The target is a CHRD domain-containing protein.

Target sequence: MRIQSLAPTLSALAVSTAFLFASPAMAETVKMKATLDGGQQNPAVTTRGKGTATLTFDTTSKKLSWNVKYSGLSGAATAAHIHGPAAMGENAGVAIPFKGKLKSPIKGSAVLTDAQAADLMAGKDYINVHTAANKDGEIRGQIEKAAAAM

Starting nanobody (VHH), numbered sequentially along the chain: QLQLVESGGGLVQAGGSLRLSCTASGRIYNAGWFRQGPGKEREFVASISWYIETTYYADSVKGRFTISRDNAKNTLYLQMNSLKSEDTAVYYCAKPRANSSSEYYLEPDDYDVWGKGTRVTVSS

Co-folded model of the target and the binder:
């Protein structure tokens, strides 16, 4: 008795290979803030200048974004940066320059090195806004975590 | 207080090379080299930034000079190649003021610690 295997004309792999790309676990976004004033300078600066900053840090890409709002400076901002490594009350050199327009609001982003990211996450960075009257900085604010973003 | 000591200056023929060293009494994060030629003001040569890992050069030295540092030795270097007679000067290393407003440390006013200098003479 012959065993006949039928050649299957399988109509179509109707298999949708649903590649569920597992989205990478949501990139961890750390929200940060700073309050800027003259009293945080060392030595302290008497000024009407004040500001606030909001920042976001993506721990996967190491991208830092900032939005710095200020008012009441003694004159036009001549430079603005993140400085570090320094604790509150300590002075440090430029860590991340803010490129572009210095008129409020100052917006920008940079991809951090591992060293920059470590200092930022350890709270060792501050925002500094410089003016002609205050070349070493008029208003300053230590960067701190605001809340964990999920 | 941080102290800076330059070395490696001397007499060299045009087209030659020298390497200057600047030894610091402590860690150098940001630093620069300046020079003062005969009858000239002190001028920027090169700078190096720690965090942005960026070097800057005066146009007159680009492609010929290289700034670098060795953090383990607290030492800053200036490698000078293809030297010209206009490179004759006293060379100074310097450390920027903490809180300097400069992004690239191009101006002498950005600096608060200076070495005593080392003389470089380029003969034709």
């Amino acid at each position: 008795m012959r065993i006949q295997s039928l050649a299957p004309t399988l109509s179509a792999l109707a298999v949708s290979t649903a590649f569920l790309f597992a989205s990478p676990a949501m990139a961890e976004t750390v929200k940060m803030k700073a309050t800027l004033d003259g009293g945080q300078q060392n030595p302290a600066v008497t000024t009407r200048g004040k500001g606030t900053a909001t920042l976001t840090f993506d721990t996967t890409s190491k991208k830092l974004s900032w939005n710095v709002k200020y008012s009441g400076l003694s004159g036009a901002a001549t430079a603005a940066h993140i400085h570090g490594p320094a604790a509150m009350g300590e002075n440090a050199g430029v860590a991340i320059p803010f490129k572009g327009k210095l008129k409020s609001p100052i917006k920008g982003s940079a991809v951090l090195t591992d060293a920059q990211a470590a200092d930022l996450m350890a709270g060792k960075d501050y925002i500094n806004v410089h003016t002609a009257a205050n070349k070493d900085g008029e208003i300053r604010g230590q960067i701190e975590k605001a809340a964990a973003a999920m | 207080q941080l102290q800076l000591v330059e070395s490696g200056g001397g007499l060299v023929q045009a087209g030659g090379s020298l390497r200057l060293s600047c030894t610091a009494s402590g860690r150098i994060y940001n630093a620069g080299w300046f020079r003062q030629g005969p009858g000239k003001e002190r001028e920027f040569v090169a700078s190096i930034s720690w965090y942005i890992e960026t070097t800057y050069y005066a146009d007159s030295v680009k492609g010929r000079f290289t700034i670098s540092r060795d953090n383990a030795k607290n030492t800053l270097y200036l490698q000078m190649n293809s030297l010209k007679s206009e490179d004759t000067a006293v060379y100074y290393c310097a450390k920027p003021r903490a809180n300097s407003s400069s992004e690239y440390y191009l101006e002498p006013d950005d600096y608060d610690v200076w070495g005593k200098g080392t003389r470089v003479t380029v003969s034709s």

All structures and binding outcomes below came from computation, and none was measured.

The first trial put arginine in place of the binder's Tyr51, glycine in place of Glu53 and tyrosine in place of Glu103. Tyr51 had rested on target Ala95 and Glu103 on target Pro97, while Glu53 had no steady partner. Predicted binding was weaker than for the starting design. The variant could not be placed reliably on the target, so no contacts explained the loss.

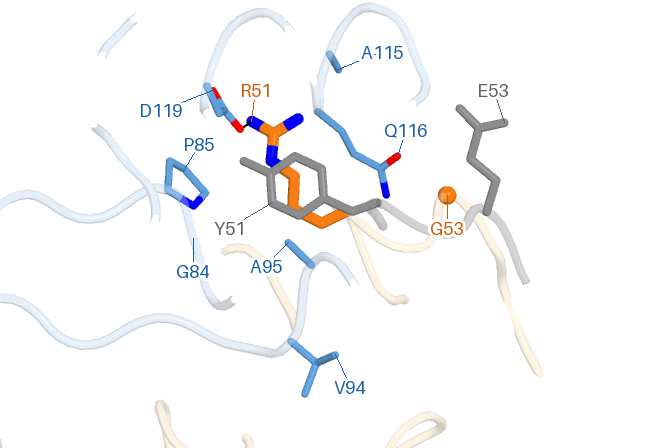
Arginine in place of Tyr51 and glycine in place of Glu53 near target Ala95, Gln116 and Asp119, with old side chains gray, new ones orange and target residues blue. Only one of the repeated predictions is pictured each time, with dashes for its possible hydrogen bonds; the discussion ignores those that don't recur across predictions.

The second trial, again on the starting design, used threonine in place of Asn99 and phenylalanine in place of Ser100. Asn99 had hydrogen-bonded to target Asn91, Tyr126 and Asn128, and Ser100 had grazed target His81, His83 and His130. The pair was disfavored by the calculation. No dependable pose emerged; threonine may have lacked the reach of the amide, or phenylalanine may have crowded the histidines.

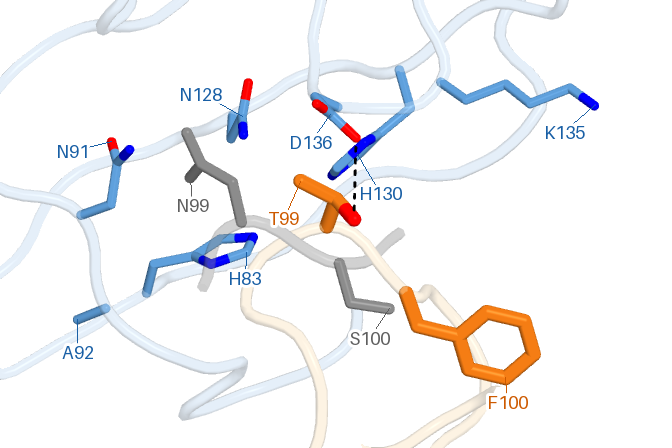
Threonine in place of Asn99 and phenylalanine in place of Ser100, with target His83, Asn91, Asn128 and His130.

Next came lysine in place of Glu103, which lay against target Pro97, and threonine in place of Tyr105, which hydrogen-bonded to the backbone of target Val94. Predicted binding was reduced. The binding geometry became uncertain, and either the charge reversal or the loss of the long tyrosine side chain could have been responsible.

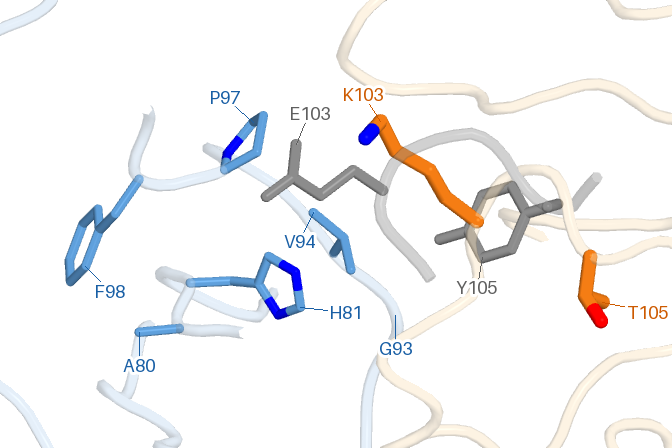
Lysine in place of Glu103 and threonine in place of Tyr105, with target His81, Val94 and Pro97.

The fourth trial combined tryptophan in place of Ala98 with valine in place of Ser101. The alanine had sat against target Asn91 and Ala92, and the serine against target His130. These mutations were predicted to diminish binding. With no trustworthy pose, it was only a guess that the indole was too large to lie along that target loop.

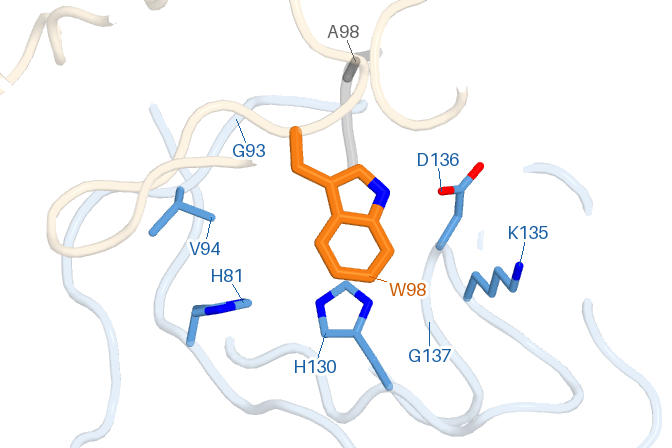
Tryptophan in place of Ala98, laid onto the earlier design's pose near target Gly93, His130 and Asp136.

The fifth trial tested arginine in place of Tyr51 alone, changing the side chain that rested on target Ala95. Predicted binding improved, and this variant became the current lead. Arg51 kept the Ala95 contact and added packing against target Ala115, a backbone hydrogen bond with Gln116 and a salt bridge to Asp119. Binder Ile52 and Glu53 picked up target Val94 and Thr113, respectively, although binder Tyr105 lost its hydrogen bond and Ala98 its packing on target Ala92. Arginine probably suited the site because its aliphatic stem could cover small nonpolar residues while its charged tip reached the aspartate. The first trial's loss therefore pointed to one or both of the accompanying mutations.

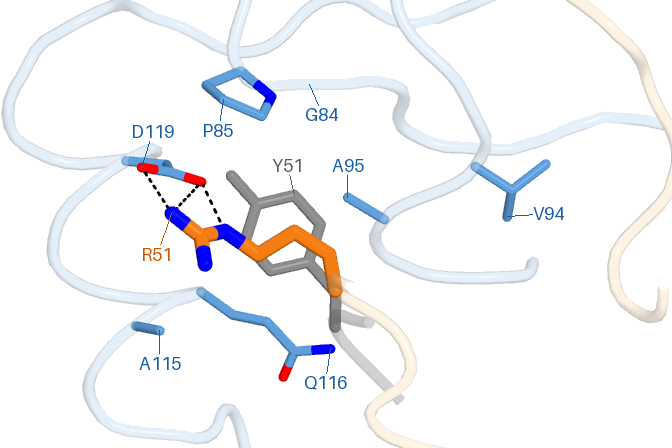
Arginine in place of Tyr51, with target Ala95, Ala115, Gln116 and Asp119.

On that background, the sixth trial introduced leucine in place of Trp50, tryptophan in place of Asn99 and leucine in place of Ser102. Trp50 had leaned on target Pro85, Asn99 had hydrogen-bonded to target Gln41, Tyr126 and Asn128, and Ser102 had brushed target Val94. Predicted binding was much weaker. No convincing pose was found. Forcing an indole into the asparagine's polar site was a plausible cause, though the trial did not isolate it.

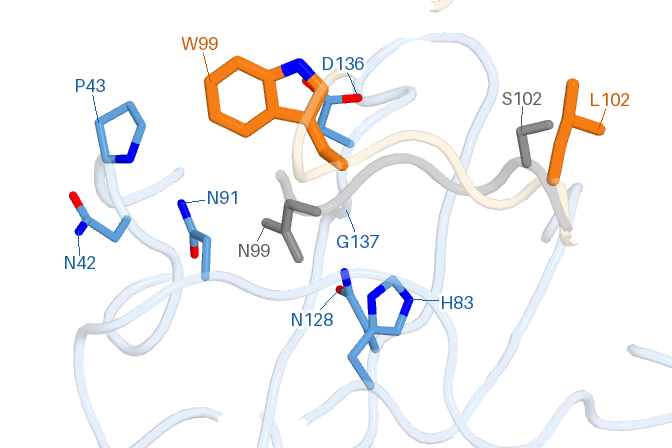
Tryptophan in place of Asn99 and leucine in place of Ser102, laid onto the earlier design's pose near target Asn91, Asn128 and Asp136.

The seventh trial put methionine in place of Ile52, which touched target Val94, and glutamate in place of Tyr104, which only skimmed target Lys99. The calculation favored the pair, and both were carried forward. Met52 spread across target Val94, Ala95 and Pro97, suggesting that a longer, flexible side chain fitted this hydrophobic stretch. Glu104 found no steady partner, but binder Glu103 gained a hydrogen bond to target His81, and Arg51 settled against target Gln116. The share of each mutation remained unknown.

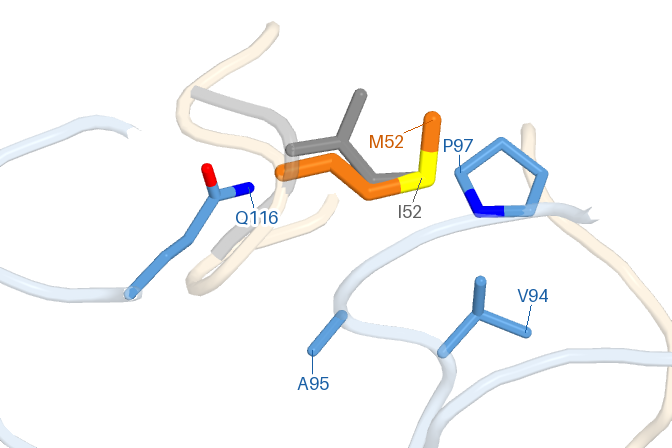
Methionine in place of Ile52, with target Val94, Ala95, Pro97 and Gln116.

The eighth trial brought aspartate in place of Asn30, valine in place of Trp50 and glycine in place of Ser100. Trp50 had packed against target Pro85, whereas Asn30 had only grazed target Gly93, and Ser100 target His83, Val94, His130 and Asp136. The set was predicted to boost binding, and all three joined the current lead. Asp30 and Gly100 made only light contact, and Val50 made none consistently. Binder Arg51 now lay on target Pro85, giving up its packing on Ala115 and Gln116, while binder Ala98 and Asn99 regained contacts with target Ala92. Smaller side chains may have let their neighbors settle differently, but no single mutation could be credited.

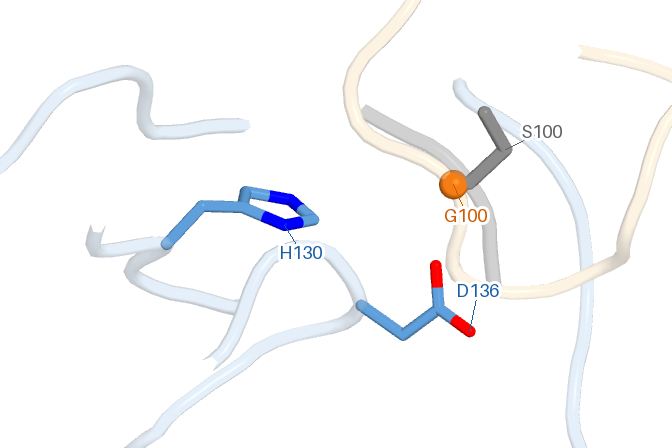
Glycine in place of Ser100, with target His130 and Asp136.

The ninth trial used glutamate in place of Asp109, a binder residue without any stable target contact. Predicted binding was essentially unchanged, and the mutation was not kept. Glu109 also had no partner, as one might expect of a conservative swap outside the interface.

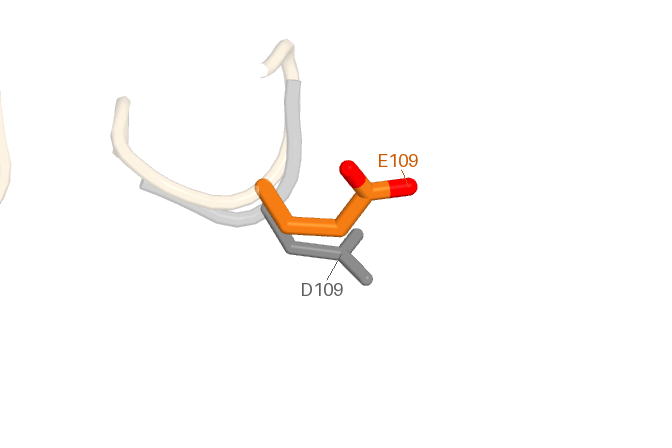
Glutamate in place of Asp109, with no target residue near enough to draw.

Then came phenylalanine in place of Tyr29, which lay on target Pro85, and isoleucine in place of Ala98, which lay on target Asn91 and Ala92. The calculation strongly disfavored this variant. It had no reliable pose, leaving open whether the missing hydroxyl or the branched bulk at position 98 was to blame.

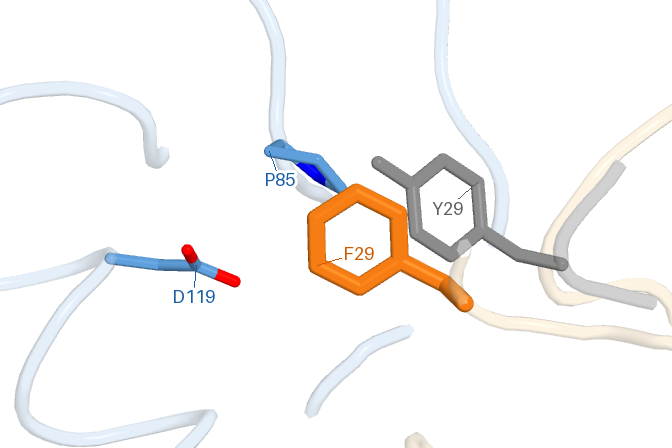
Phenylalanine in place of Tyr29, with target Pro85 and Asp119.

The eleventh trial put glycine in place of Glu53 and proline in place of Gly100. Glu53 had contacted target Thr113, and Gly100 had lightly touched the surface around target His81, His83 and His130. Predicted binding was greatly reduced. The complex could not be modelled with confidence. Proline may have distorted the backbone beside binder Asn99, although removing the glutamate could also have mattered.

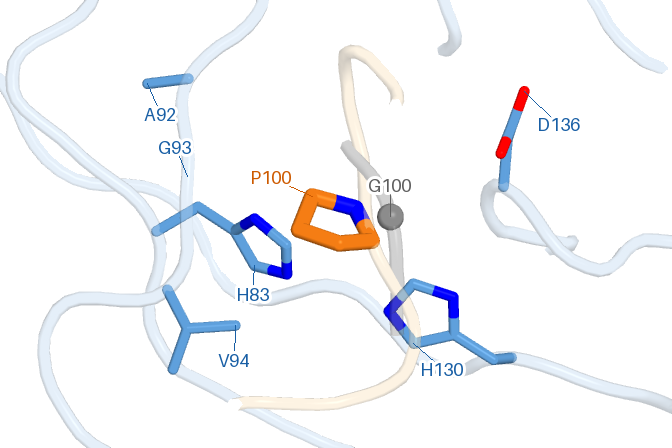
Proline in place of Gly100, with target His83, Val94, His130 and Asp136.

The twelfth trial tried tyrosine in place of Arg51, whose target partners were Pro85, Ala95, Gln116 and Asp119. Predicted binding was far weaker than for the current lead. Tyr51 packed against target Gly84, Pro85 and Ala95, but the salt bridge to Asp119 and the hydrogen bond with Gln116 were gone. Packing alone apparently could not replace those polar interactions.

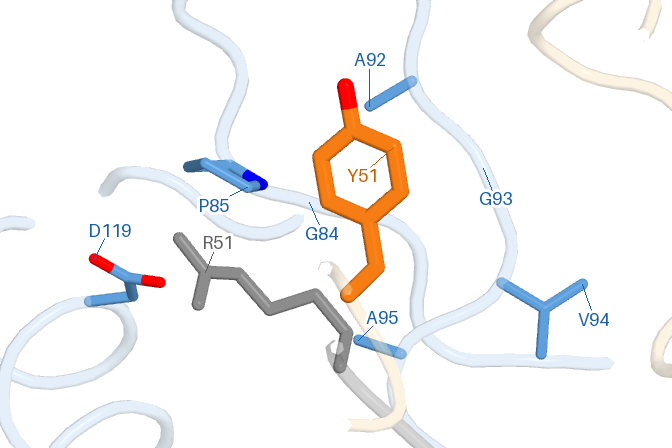
Tyrosine in place of Arg51, with target Gly84, Pro85, Ala95 and Asp119.

The thirteenth trial combined lysine in place of Ser49, methionine in place of Ala98 and isoleucine in place of Ser101. Ser49 had brushed target Val94, Ala98 had sat on target Asn91 and Ala92, and Ser101 on target His130. The combination was predicted to diminish binding. Lys49 found no steady partner, while Met98 added contact with target Gly93 and Ile101 with target Ala79. However, binder Glu103 lost its packing on target His81 and Pro97, so the added bulk may have unseated another part of the loop.

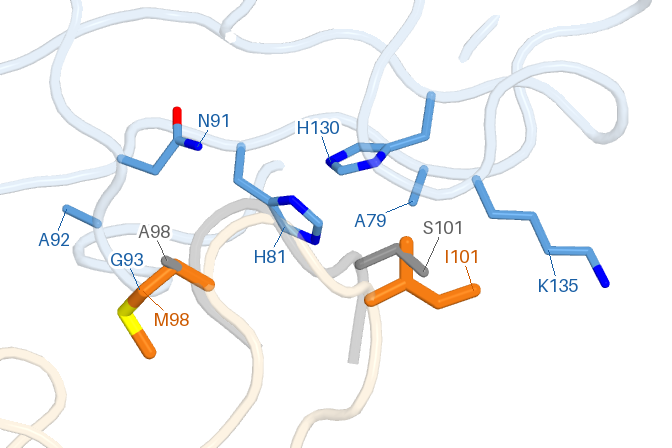
Methionine in place of Ala98 and isoleucine in place of Ser101, with target Ala79, Asn91, Gly93 and His130.

The fourteenth trial introduced valine in place of Arg51, asparagine in place of Arg97 and glutamine in place of Ser101. The arginines had formed salt bridges with target Asp119 and Asp136, respectively, and the serine had touched target His130. Predicted binding was sharply reduced. Val51 still contacted target Ala95 and Gln116, Asn97 had no stable contact, and Gln101 gained a hydrogen bond to target Thr78. Losing the charge pairs was the likeliest explanation.

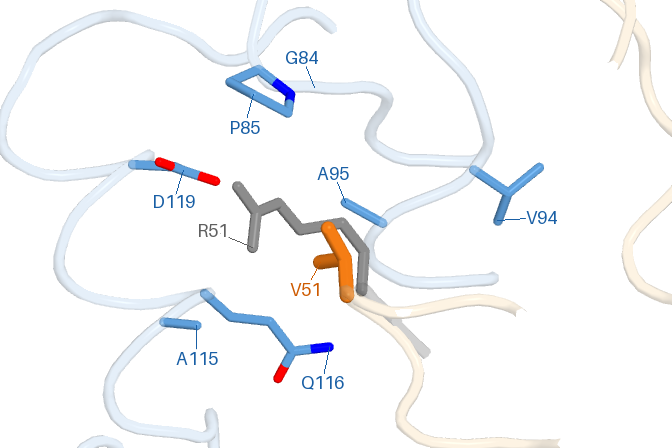
Valine in place of Arg51, with target Ala95, Gln116 and Asp119.

The fifteenth trial paired tyrosine in place of Arg51, the partner of target Asp119, with methionine in place of Ala98, the neighbor of target Asn91 and Ala92. It was disfavored by the calculation, though less severely than the tyrosine alone. Tyr51 now hydrogen-bonded to target Gln116 and Asp125, and Met98 reached target Gly93. The methionine may have softened the loss by shifting the pose, but even a well-connected tyrosine apparently fell short of arginine.

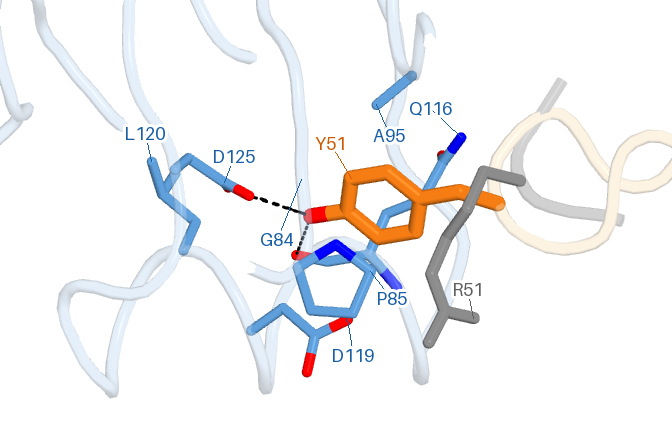
Tyrosine in place of Arg51, with target Ala95, Gln116, Asp119 and Asp125.

The sixteenth trial used valine in place of Ser101, beside target His130, and aspartate in place of Glu103, which hydrogen-bonded to target His81, lay against Pro97 and formed a salt bridge with Lys99. Predicted binding was weaker. Val101 added packing on target Ala79 and a backbone hydrogen bond with His81, but Asp103 kept only the salt bridge. Aspartate, one methylene shorter, probably supplied the charge without the necessary reach, although the valine could not be cleared of blame.

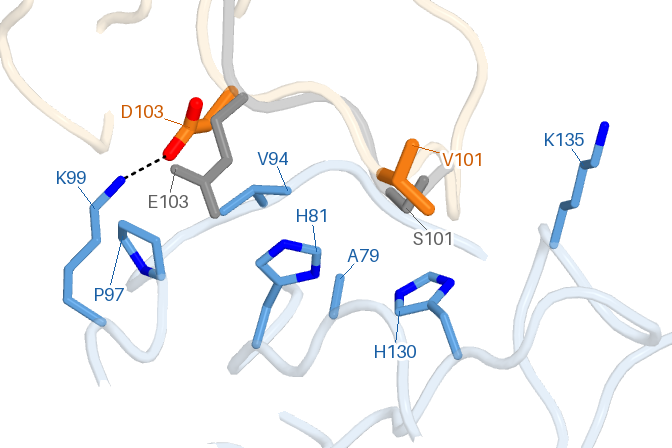
Valine in place of Ser101 and aspartate in place of Glu103, with target Ala79, His81, Pro97, Lys99 and His130.

The seventeenth trial put glutamine in place of Asn99, which hydrogen-bonded to target Gln41, Asn91, Tyr126 and Asn128 and paired backbone to backbone with target Ala92. This mutation was predicted to diminish binding greatly. Gln99 kept the bonds to Gln41 and Tyr126 and reached the backbone of target Asp136, but lost those to Asn91, Asn128 and Ala92. Because the amide was the same, the extra methylene most likely pushed it out of register.

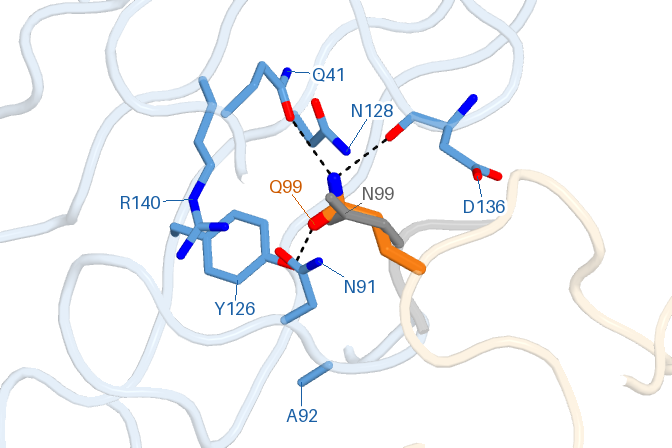
Glutamine in place of Asn99, with target Gln41, Asn91, Ala92, Tyr126 and Asn128.

The best design overall was the one from the eighth trial, carrying Asp30, Val50, Arg51, Met52, Gly100 and Glu104. Its predicted binding was far stronger than that of the starting nanobody, although its interface was modelled with only moderate confidence.

Final sequence: QLQLVESGGGLVQAGGSLRLSCTASGRIYDAGWFRQGPGKEREFVASISVRMETTYYADSVKGRFTISRDNAKNTLYLQMNSLKSEDTAVYYCAKPRANGSSEEYLEPDDYDVWGKGTRVTVSS

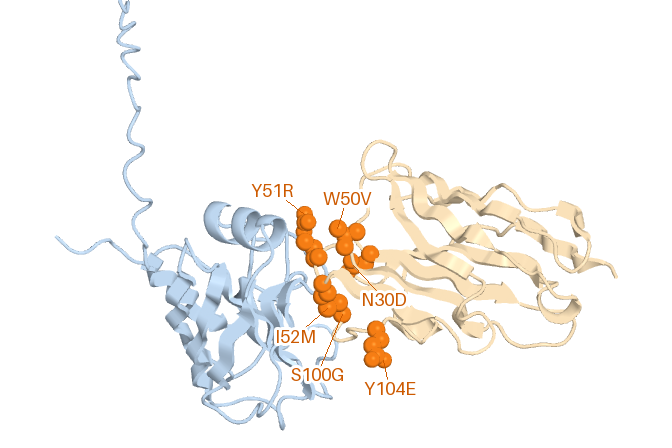
The whole final complex, with the target pale blue, the binder pale orange and the side chains that differ from the start as orange spheres.

For this target, the predictions most clearly favored arginine at binder position 51, lying across target Pro85 and Ala95 to reach Asp119, and asparagine at 99, fitting among target Gln41, Asn91, Tyr126 and Asn128. Single mutations supported both preferences.

The other preferences rested on combined mutations and were less certain. They included a flexible hydrophobic residue at binder position 52 over target Val94, Ala95 and Pro97, arginine at 97 opposite target Asp136, and glutamate at 103 spanning target His81, Pro97 and Lys99. The favored designs also kept small residues at binder positions 98, 100 and 101, and retained Tyr29 and Glu53, which ended up against target Pro85 and Thr113.

The predictions argued against removing either interface arginine, resizing Asn99, shortening Glu103 or reversing its charge, and putting proline or an aromatic ring at position 100. Extra contacts from larger residues at 98 or 101 never came with predicted binding stronger than the current lead's, so preserving the geometry of the polar interactions appeared to matter more than adding bulk.